# Mutating a nanobody against a GCN5-related N-acetyltransferase

The starting design was a 118-residue nanobody that set its three CDRs against a helix and neighbouring loops of a GCN5-related N-acetyltransferase from Alphaproteobacteria. Every structure and binding outcome here was computed, and none was measured.

Target sequence: MESGDRPAAEARWLKLTRKSLPAVARARRWPVEADHCFQRIFLDTACDGVWYDRIPGRPAYAHADRALLDRAIALAEAALADEVDLAALNRRSLTWRRKRTVPLTGS

Starting nanobody: QVQLVESGGGLVQAGGSLRLSCAASGSISSIYVMGWYRQAPGKQRDFLAVITSKGVANYADSVKGRFTISRDNAKNTAYLQMNSLKVEDTAVYYCAAYIFTGRITDYWGQGTQVTVSS

Backbone model:
């Protein structure tokens, strides 16, 4: 999908992750409050795994497919509305990262 | 499996209003976010608005003040009230639903045409 309003989508992502979510994190007693933590959590969740396995460059939000970026933004909007279990998403993200190793054989 | 059906599109004169509806059906355990997007011929899909299950809405700057998103959770339906329509609002309008069941999945309708004549 080629870009259309891509810059506006990126700006909204950055406002959510750098300003809006950090501003409420302490009051909500979330396990994270830094922008890069929110970006990790929502990009990993949107990718259903570690985002750098799916997104071919840095910064991730500039290189994600538009559908993937839109999914991450939707998660961030729901989190800002206090409608997601942020601690659970954080634990899933960290679990994926601890398990990110050489491919396993069999199962 | 979730199906989305948009309705309410049509032809309207500039300055007029339309109300779009998007009904979600199927295996709907929890819809985090519903949203509206549009695509004009030869152009990219543009974001218009999203609304969370608690009714928190956000809008693209280009439609802020003219468009209002709402949802009826009992009917799994989102609405887009479009006022003060302009010729540049002419597009196919798409509804999206973002569902989380351990992973996030987006579902899309087939679109409804909105044509604004001067």
């Amino acid at each position: 999908m080629e870009s259309g309003d891509r810059p506006a989508a990126e700006a909204r992502w950055l406002k959510l992750t750098r300003k809006s979510l950090p501003a409420v994190a302490r009051a909500r007693r979330w396990p994270v409050e830094a922008d890069h933590c929110f970006q990790r959590i929502f990009l990993d969740t949107a990718c259903d795994g570690v985002w750098y396995d799916r997104i071919p460059g840095r910064p991730a939000y500039a290189h994600a497919d538009r559908a993937l970026l839109d999914r991450a933004i939707a998660l961030a909007e729901a989190a800002l509305a206090d409608e997601v279990d942020l601690a659970a998403l954080n634990r899933r993200s960290l679990t994926w990262r601890r398990k990110r190793t050489v491919p396993l054989t069999g199962s | 499996q979730v199906q989305l059906v948009e309705s309410g599109g049509g032809l309207v004169q500039a300055g007029g209003s339309l109300r779009l509806s998007c009904a979600a059906s199927g295996s709907i355990s929890s819809i985090y976010v519903m949203g509206w997007y549009r695509q004009a011929p030869g152009k990219q899909r543009d974001f218009l608005a999203v609304i969370t299950s608690k009714g928190v809405a956000n809008y693209a700057d280009s439609v802020k003040g003219r468009f209002t998103i709402s949802r009826d959770n009992a009917k799994n339906t989102a609405y887009l009230q479009m006022n003060s329509l302009k010729v540049e609002d002419t597009a196919v309008y798409y509804c999206a639903a973002y569902i989380f069941t351990g992973r996030i999945t987006d579902y899309w309708g087939q679109g409804t045409q909105v044509t604004v004549s001067s």

Numbering runs sequentially along each chain, without an antibody scheme. Binder Y32, V33, Y98 and I104 covered the helix face formed by target R71, A74, L75 and A78. CDR2 sat at the acidic end of that helix, hydrogen-bonding to target E77, D82 and E83. CDR3 also reached target D48, L89 and R92, while the framework lay along the target's N-terminal segment.

## Trial 1: K54R/N58D/I104L

Binder K54 hydrogen-bonded to target D82 and E83, N58 bonded to target E77, and I104 rested on target A46, R71 and L75. With K54R/N58D/I104L, predicted binding ended up far worse, and the starting design remained the running best. No reliable pose emerged. An aspartate facing target E77 could have been repelled, but that mutation was not isolated.

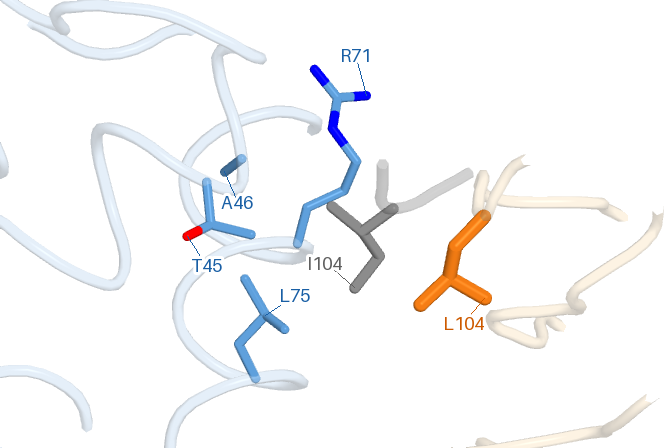
I104L overlaid on the earlier pose, with the old side chain in gray, the new one in orange and target T45, A46, R71 and L75 in blue. In every panel, a dashed line is a polar contact in that particular model; only those that persist from model to model count as bonds in the text.

## Trial 2: Y32G/V50F/D106Y

Binder Y32 lay over target L75, A78 and V84, V50 touched target E77, and D106 formed a salt bridge with target R71. In modelled binding, this variant was severely impaired, and it was dropped. Its placement was uncertain, leaving lost packing, a crowded phenylalanine and the missing salt bridge all as possible causes.

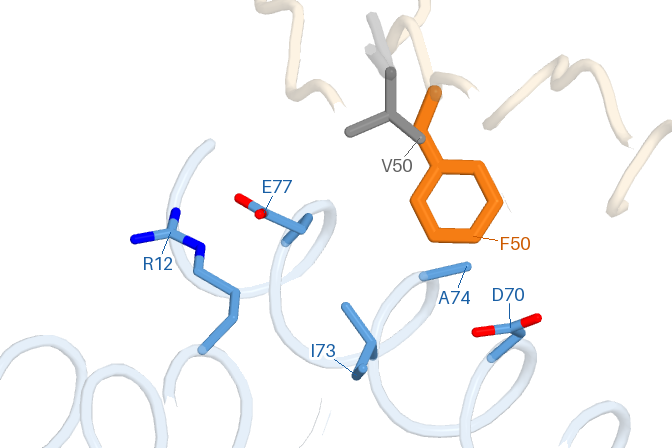
V50F beside target R12, D70, I73, A74 and E77.

## Trial 3: T52I

Binder T52 sat against target E77 and A81 and hydrogen-bonded to E83. Relative to the running best, T52I sharply lowered predicted affinity and was not kept. The nanobody no longer had a well-defined position. Isoleucine removes the hydroxyl and adds bulk, and either might have disturbed the close approach of CDR2 to the target.

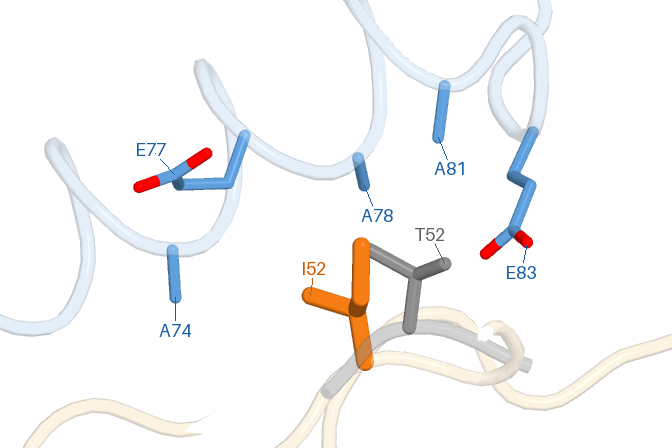
T52I among target E77, A78, A81 and E83.

## Trial 4: Y32T/N58I/I104Q

Binder Y32 and I104 both touched target L75, while N58 supplied a hydrogen bond to target E77. As a result of the three mutations, computed affinity fell steeply, and the starting design stood. There was no dependable complex to inspect. The set put polar groups over a nonpolar patch and a hydrocarbon beside a carboxylate, plausibly a mismatch at both sites.

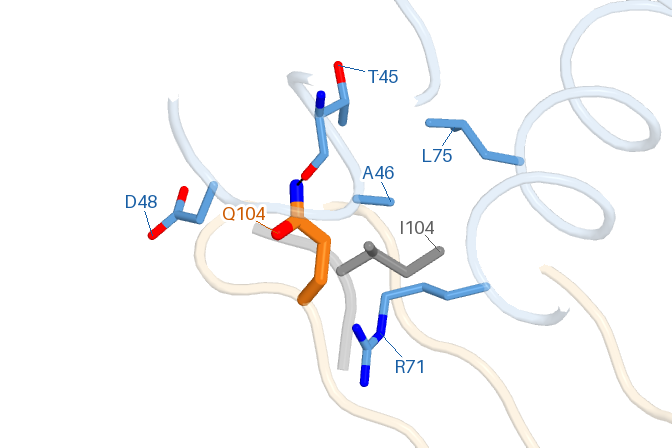
I104Q near target A46, D48, R71 and L75.

## Trial 5: K54Y/Y98I/I104M

Binder K54 engaged the target's D82–E83 loop, Y98 leaned on target R71 and A74, and I104 met target A46, R71 and L75. Where these mutations were made, expected affinity slipped a long way, so none was retained. The pose was unresolved. Losing the broad ring at binder position 98 may have mattered, though its share could not be separated.

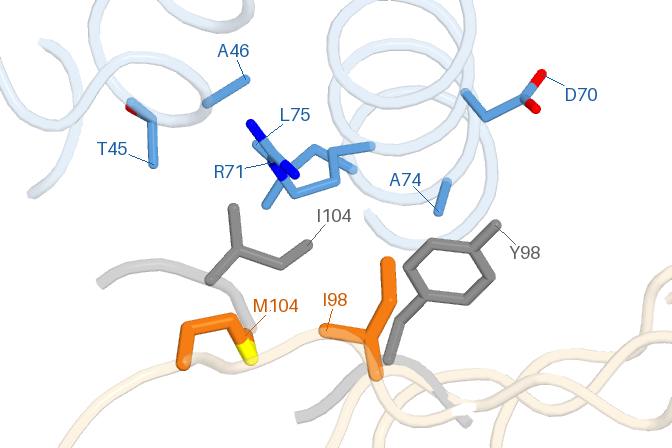
I104M and Y98I superposed on the earlier pose, with target A46, R71, A74 and L75.

## Trial 6: V33T/I104L

Binder V33 touched target A74, and I104 lay against target A46, R71 and L75. With V33T/I104L introduced, the predicted verdict was essentially no change, and the starting design stayed. L104 kept the same partners, whereas T33 only grazed target A78. Binder Y32 lost its packing, but T52 gained packing against target E83 and R103 a salt bridge to target D48, so gains and losses may have cancelled.

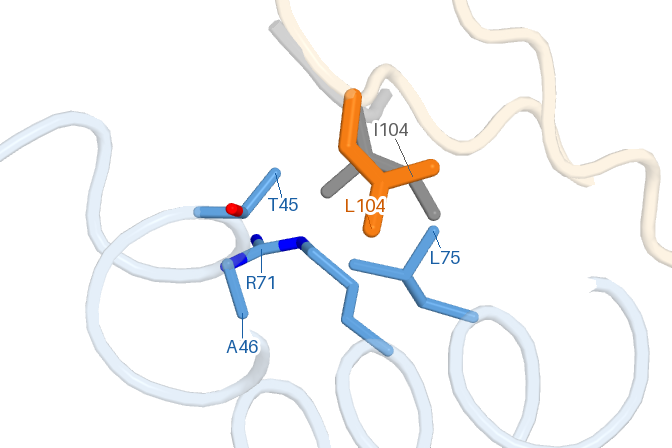
I104L with target T45, A46, R71 and L75.

## Trial 7: I104L

Binder I104, on target A46, R71 and L75, was now changed to leucine alone. The nanobody ended up with better predicted binding, and this became the running best.

L104 stayed on target R71 and L75 but left A46, and binder Y32 and T52 also shed some packing, so the contacts did not explain the gain. Moving the side-chain branch one carbon outward may have eased the fit against the helix. Comparison with trial 6 suggested that V33T had offset the benefit, perhaps by placing a hydroxyl near the methyl of target A74.

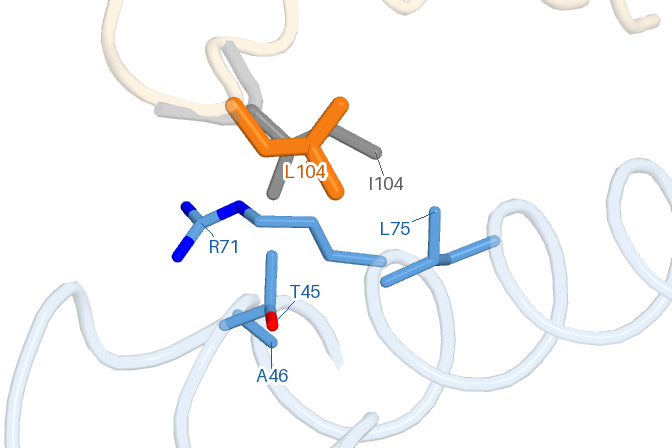
I104L against target R71 and L75, with T45 and A46 also drawn.

## Trial 8: R103K

In the running best, binder R103 lay against target D48 and formed a salt bridge with it. Binding-wise, the R103K variant was computed to be about unchanged, and it was not adopted. Lysine still touched target D48 but made no salt bridge, implying that this particular pairing geometry was dispensable.

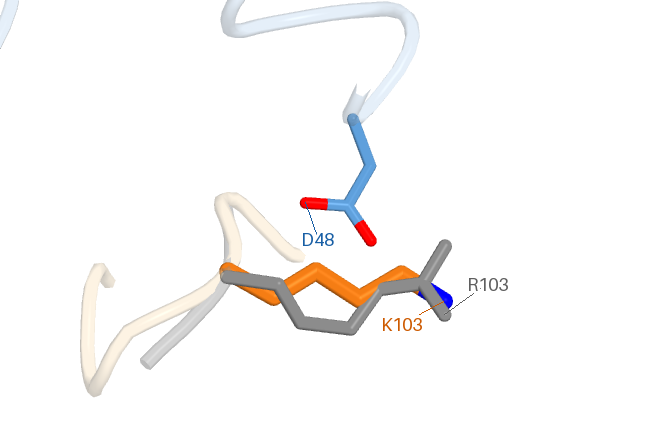
R103K next to target D48.

## Trial 9: V33K/D106E

Binder V33 rested on target A74, and D106 paired with target R71. Against the running best, V33K/D106E greatly lowered modelled affinity and was discarded. No trustworthy pose was found. A long, charged lysine seemed ill-suited to a close nonpolar contact, although the extra reach of glutamate could also have contributed.

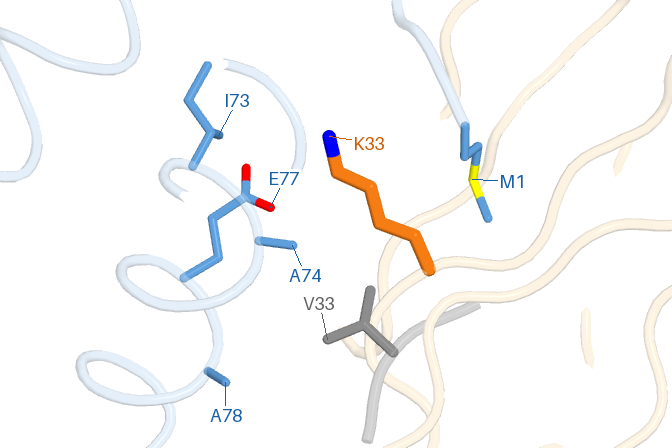
V33K near target M1, I73, A74, E77 and A78.

## Trial 10: T52E/V56N

Binder T52 and V56 both contacted target A81, with T52 also packing against and hydrogen-bonding to target E83. Predicted affinity decreased heavily as a result of T52E/V56N, and the running best stood. The complex was poorly defined. Glutamate would have sat between target E77 and E83, making repulsion a reasonable guess, while asparagine offered less nonpolar surface to target A81.

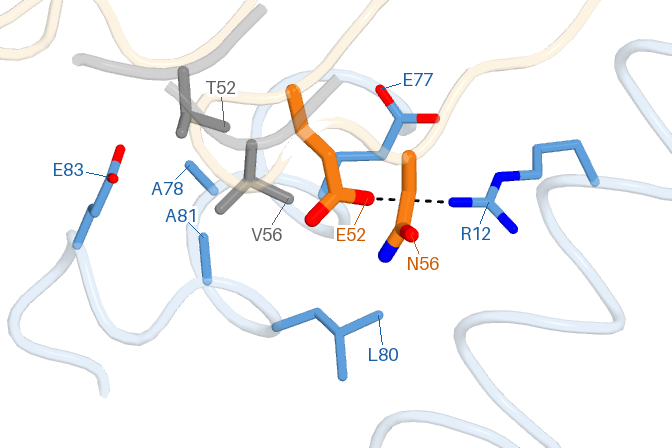
T52E and V56N with target E77, L80, A81 and E83.

## Trial 11: S53A/R103K

Binder S53 bonded to target E83 through both backbone and side chain, and R103 was salt-bridged to target D48. Where S53A/R103K was made, computed affinity climbed, and both mutations joined I104L in the running best.

A53 kept the backbone hydrogen bond, and K103 stayed against target D48. Since R103K alone had been neutral on the same background, the gain probably came from S53A or from the combination. The serine hydroxyl was evidently unnecessary, but the contacts did not show why removing it should help.

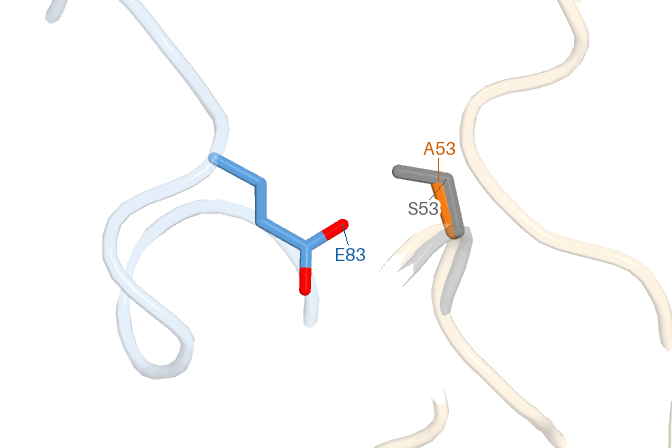
S53A beside target E83.

## Trial 12: T52V

Binder T52 touched target A81 and hydrogen-bonded to E83. Once T52V was introduced, the predicted verdict was severe impairment, so threonine stayed. The nanobody could not be placed with confidence. Valine has nearly the shape of threonine, which suggested that this version of the interface depended on the hydroxyl's bond to target E83.

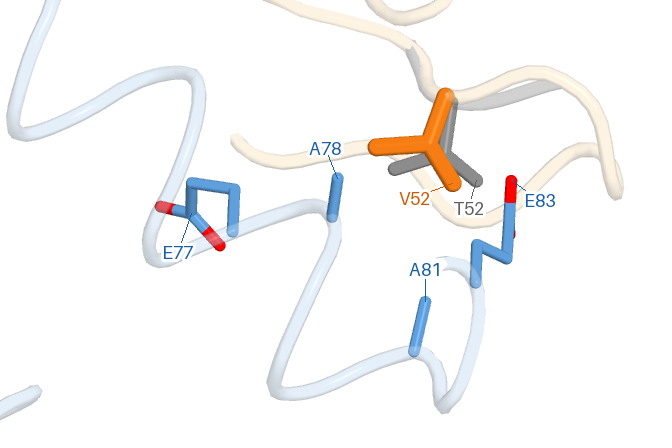
T52V laid onto the earlier pose, with target E77, A78, A81 and E83.

## Trial 13: K103E

Binder K103 lay against target D48. With K103E, the nanobody ended up binding far worse in the prediction, and lysine was retained. No settled pose remained, but charge offered a likely explanation: arginine and lysine had both been acceptable beside this target aspartate, whereas glutamate would be repelled.

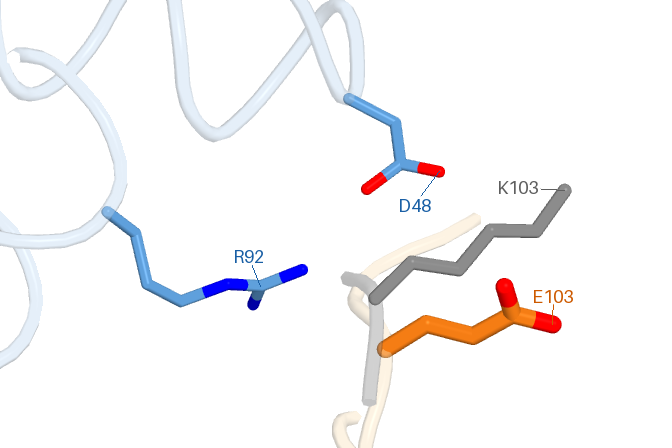
K103E with target D48 and R92.

## Trial 14: T52H/Y98S

Binder T52 met target A81 and E83, while Y98 covered target R71 and A74. The T52H/Y98S variant was badly impaired in modelled binding and was set aside. Its orientation was unreliable. Histidine may have crowded the end of the helix, and serine could hardly replace the tyrosine's packing surface, but neither was tried alone.

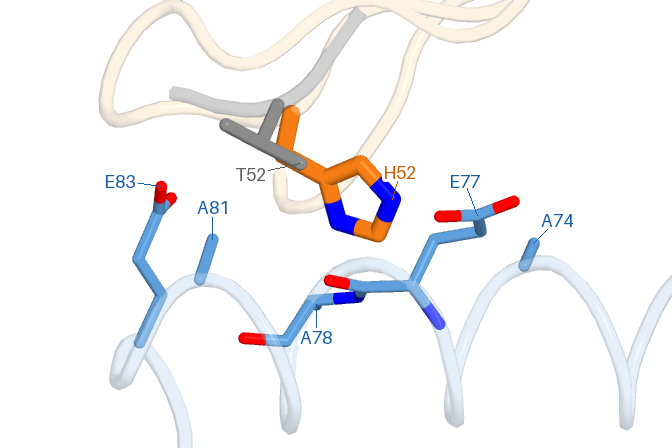
T52H superposed on the earlier pose, near target E77, A78, A81 and E83.

## Trial 15: V33P/L104I

Binder V33 contacted target A74, and L104 contacted target R71 and L75. With the running best as the baseline, V33P/L104I lowered expected affinity by a wide margin and was rejected.

Here a pose survived: P33 still touched target A74, and I104 met target T45, R71 and L75. Those contacts did not account for the drop. The reversion presumably gave back the gain from trial 7, and proline may have strained the CDR1 backbone.

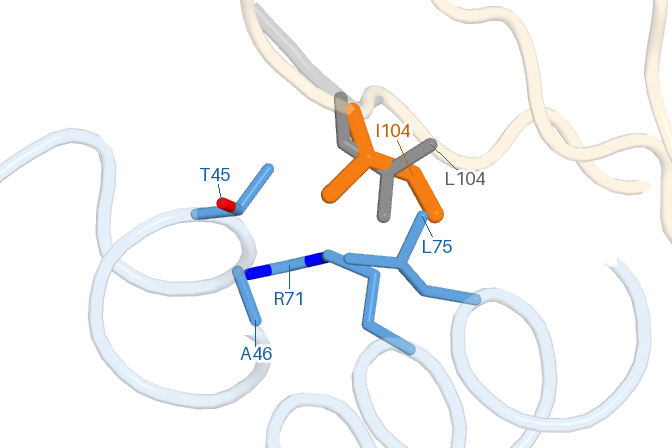
L104I among target T45, A46, R71 and L75.

## Trial 16: Y32M/V56I/D106T

By this stage binder Y32 touched only target V84, while V56 sat on target A81 and D106 paired with target R71. As a result of Y32M/V56I/D106T, predicted affinity increased, and all three were carried into the running best.

M32 lay across target A74, L75 and A78, I56 remained on target A81, and T106 hydrogen-bonded to target R71 in place of the salt bridge. Binder K54 lost its bond to the backbone of target D82. A flexible methionine settling onto the nonpolar helix face was an attractive explanation, but the credit belonged to the set.

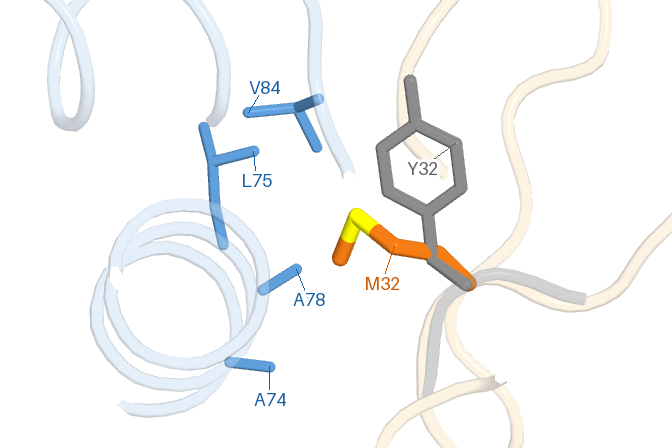
Y32M with target A74, L75, A78 and V84.

## Trial 17: M32V/T52I

Binder M32 spanned target A74, L75 and A78, and T52 engaged target A81 and E83. Where M32V/T52I was made, computed affinity plunged, and the running best was left alone. No convincing complex formed. T52I had already been damaging alone, making it a suspect, though the shorter valine at position 32 may also have lost reach.

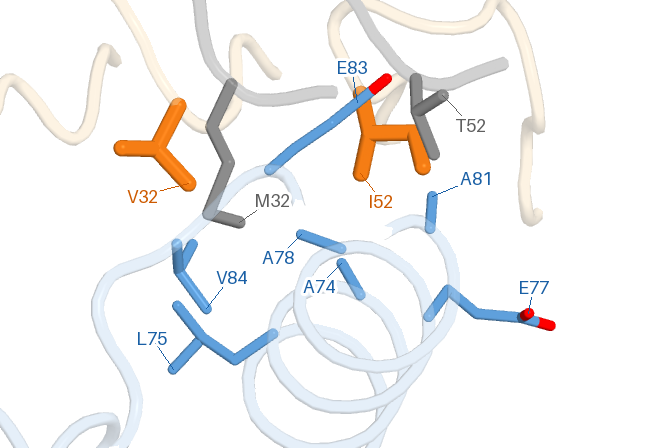
T52I and M32V near target A74, L75, A78, A81 and E83.

## Trial 18: T52V

Binder T52, packed against target A81 and E83 and hydrogen-bonded to the latter, was again changed to valine, now alongside M32, I56 and T106. This time the predicted verdict for binding was little or no change, and threonine was kept.

V52 nestled against target E77, A81 and E83, and binder K54 gained a hydrogen bond to the backbone of target A81. The mutations from trial 16 may have supported the interface enough to spare the hydroxyl. The loss seen in trial 12 thus appeared to depend on the surrounding sequence.

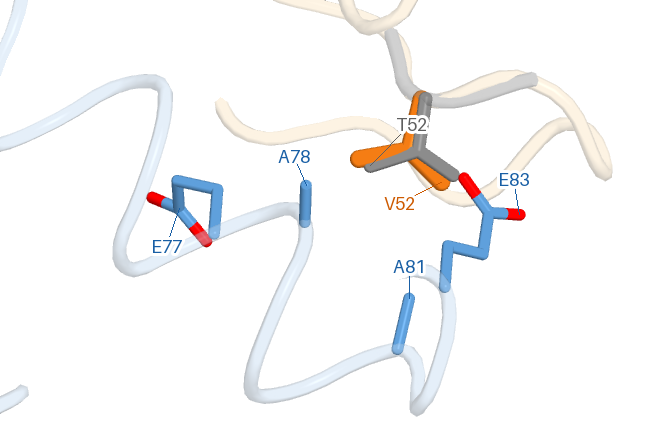
T52V among target E77, A78, A81 and E83.

## Trial 19: M32L

Binder M32 covered target A74, L75 and A78. With M32L, the nanobody was predicted to bind about as well as before, and methionine stayed. Leucine contacted target A78 and V84, while binder F47 lost its packing against target R12. The patch seemed to accept either aliphatic side chain in somewhat different positions.

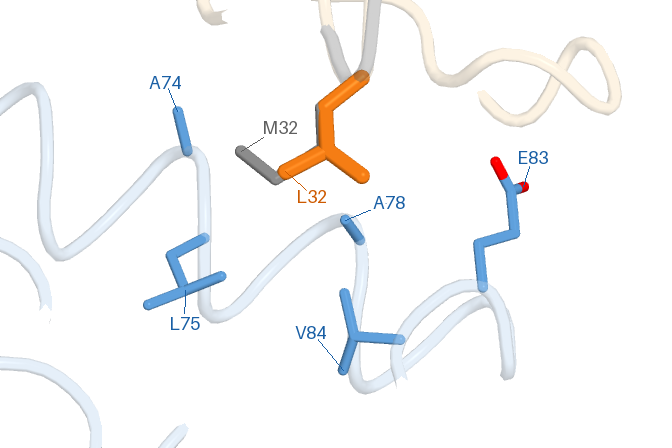
M32L beside target A74, L75, A78 and V84.

## The design carrying Y32M/S53A/V56I/R103K/I104L/D106T

The overall best was the design from trial 16. It had a confidently modelled interface and far better predicted binding than the start.

Final nanobody: QVQLVESGGGLVQAGGSLRLSCAASGSISSIMVMGWYRQAPGKQRDFLAVITAKGIANYADSVKGRFTISRDNAKNTAYLQMNSLKVEDTAVYYCAAYIFTGKLTTYWGQGTQVTVSS

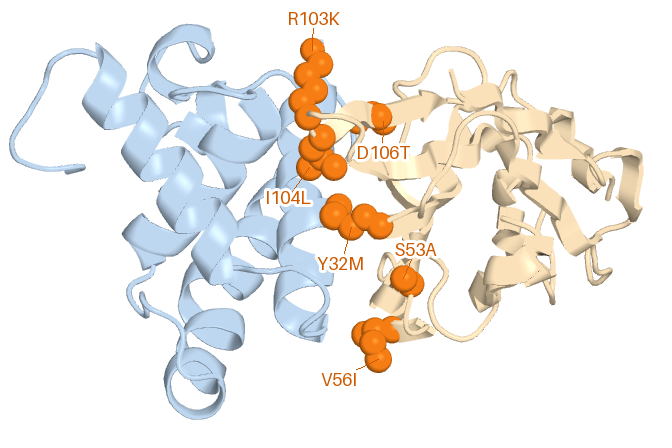
The whole final complex, with the target in pale blue, the binder in pale orange and the side chains that differ from the start as orange spheres.

## What this target wants from a binder

The predictions favored nonpolar cover for the target helix from R71 to A81. On the binder, that meant methionine or leucine at 32, valine at 33, and leucine over isoleucine at 104, with I56, Y98 and F100 completing the surface in the best design. Variants with threonine, lysine or proline at 33 never came out ahead, and those replacing Y98 fared poorly, although all carried other mutations.

Around target E83, the favored CDR2 offered backbone hydrogen bonds from positions 53 and 54, with alanine sufficient at 53. Binder position 52 called for a small branched residue: threonine was safest, valine was tolerated only in the later background, and every variant with something larger was predicted to bind far worse. Binder N58 kept its hydrogen bond to target E77.

At the edges, the models favored lysine or arginine at binder 103 beside target D48, and accepted aspartate or threonine at 106 as a polar partner for target R71. The backbone bond from binder G102 to target R92 and the framework contacts of Q44, D46 and F47 persisted, though those positions were never varied. The predictions argued most clearly against an acid at binder 103 and extra bulk at 52, and more tentatively against acids at 52 or 58, facing the target's glutamates.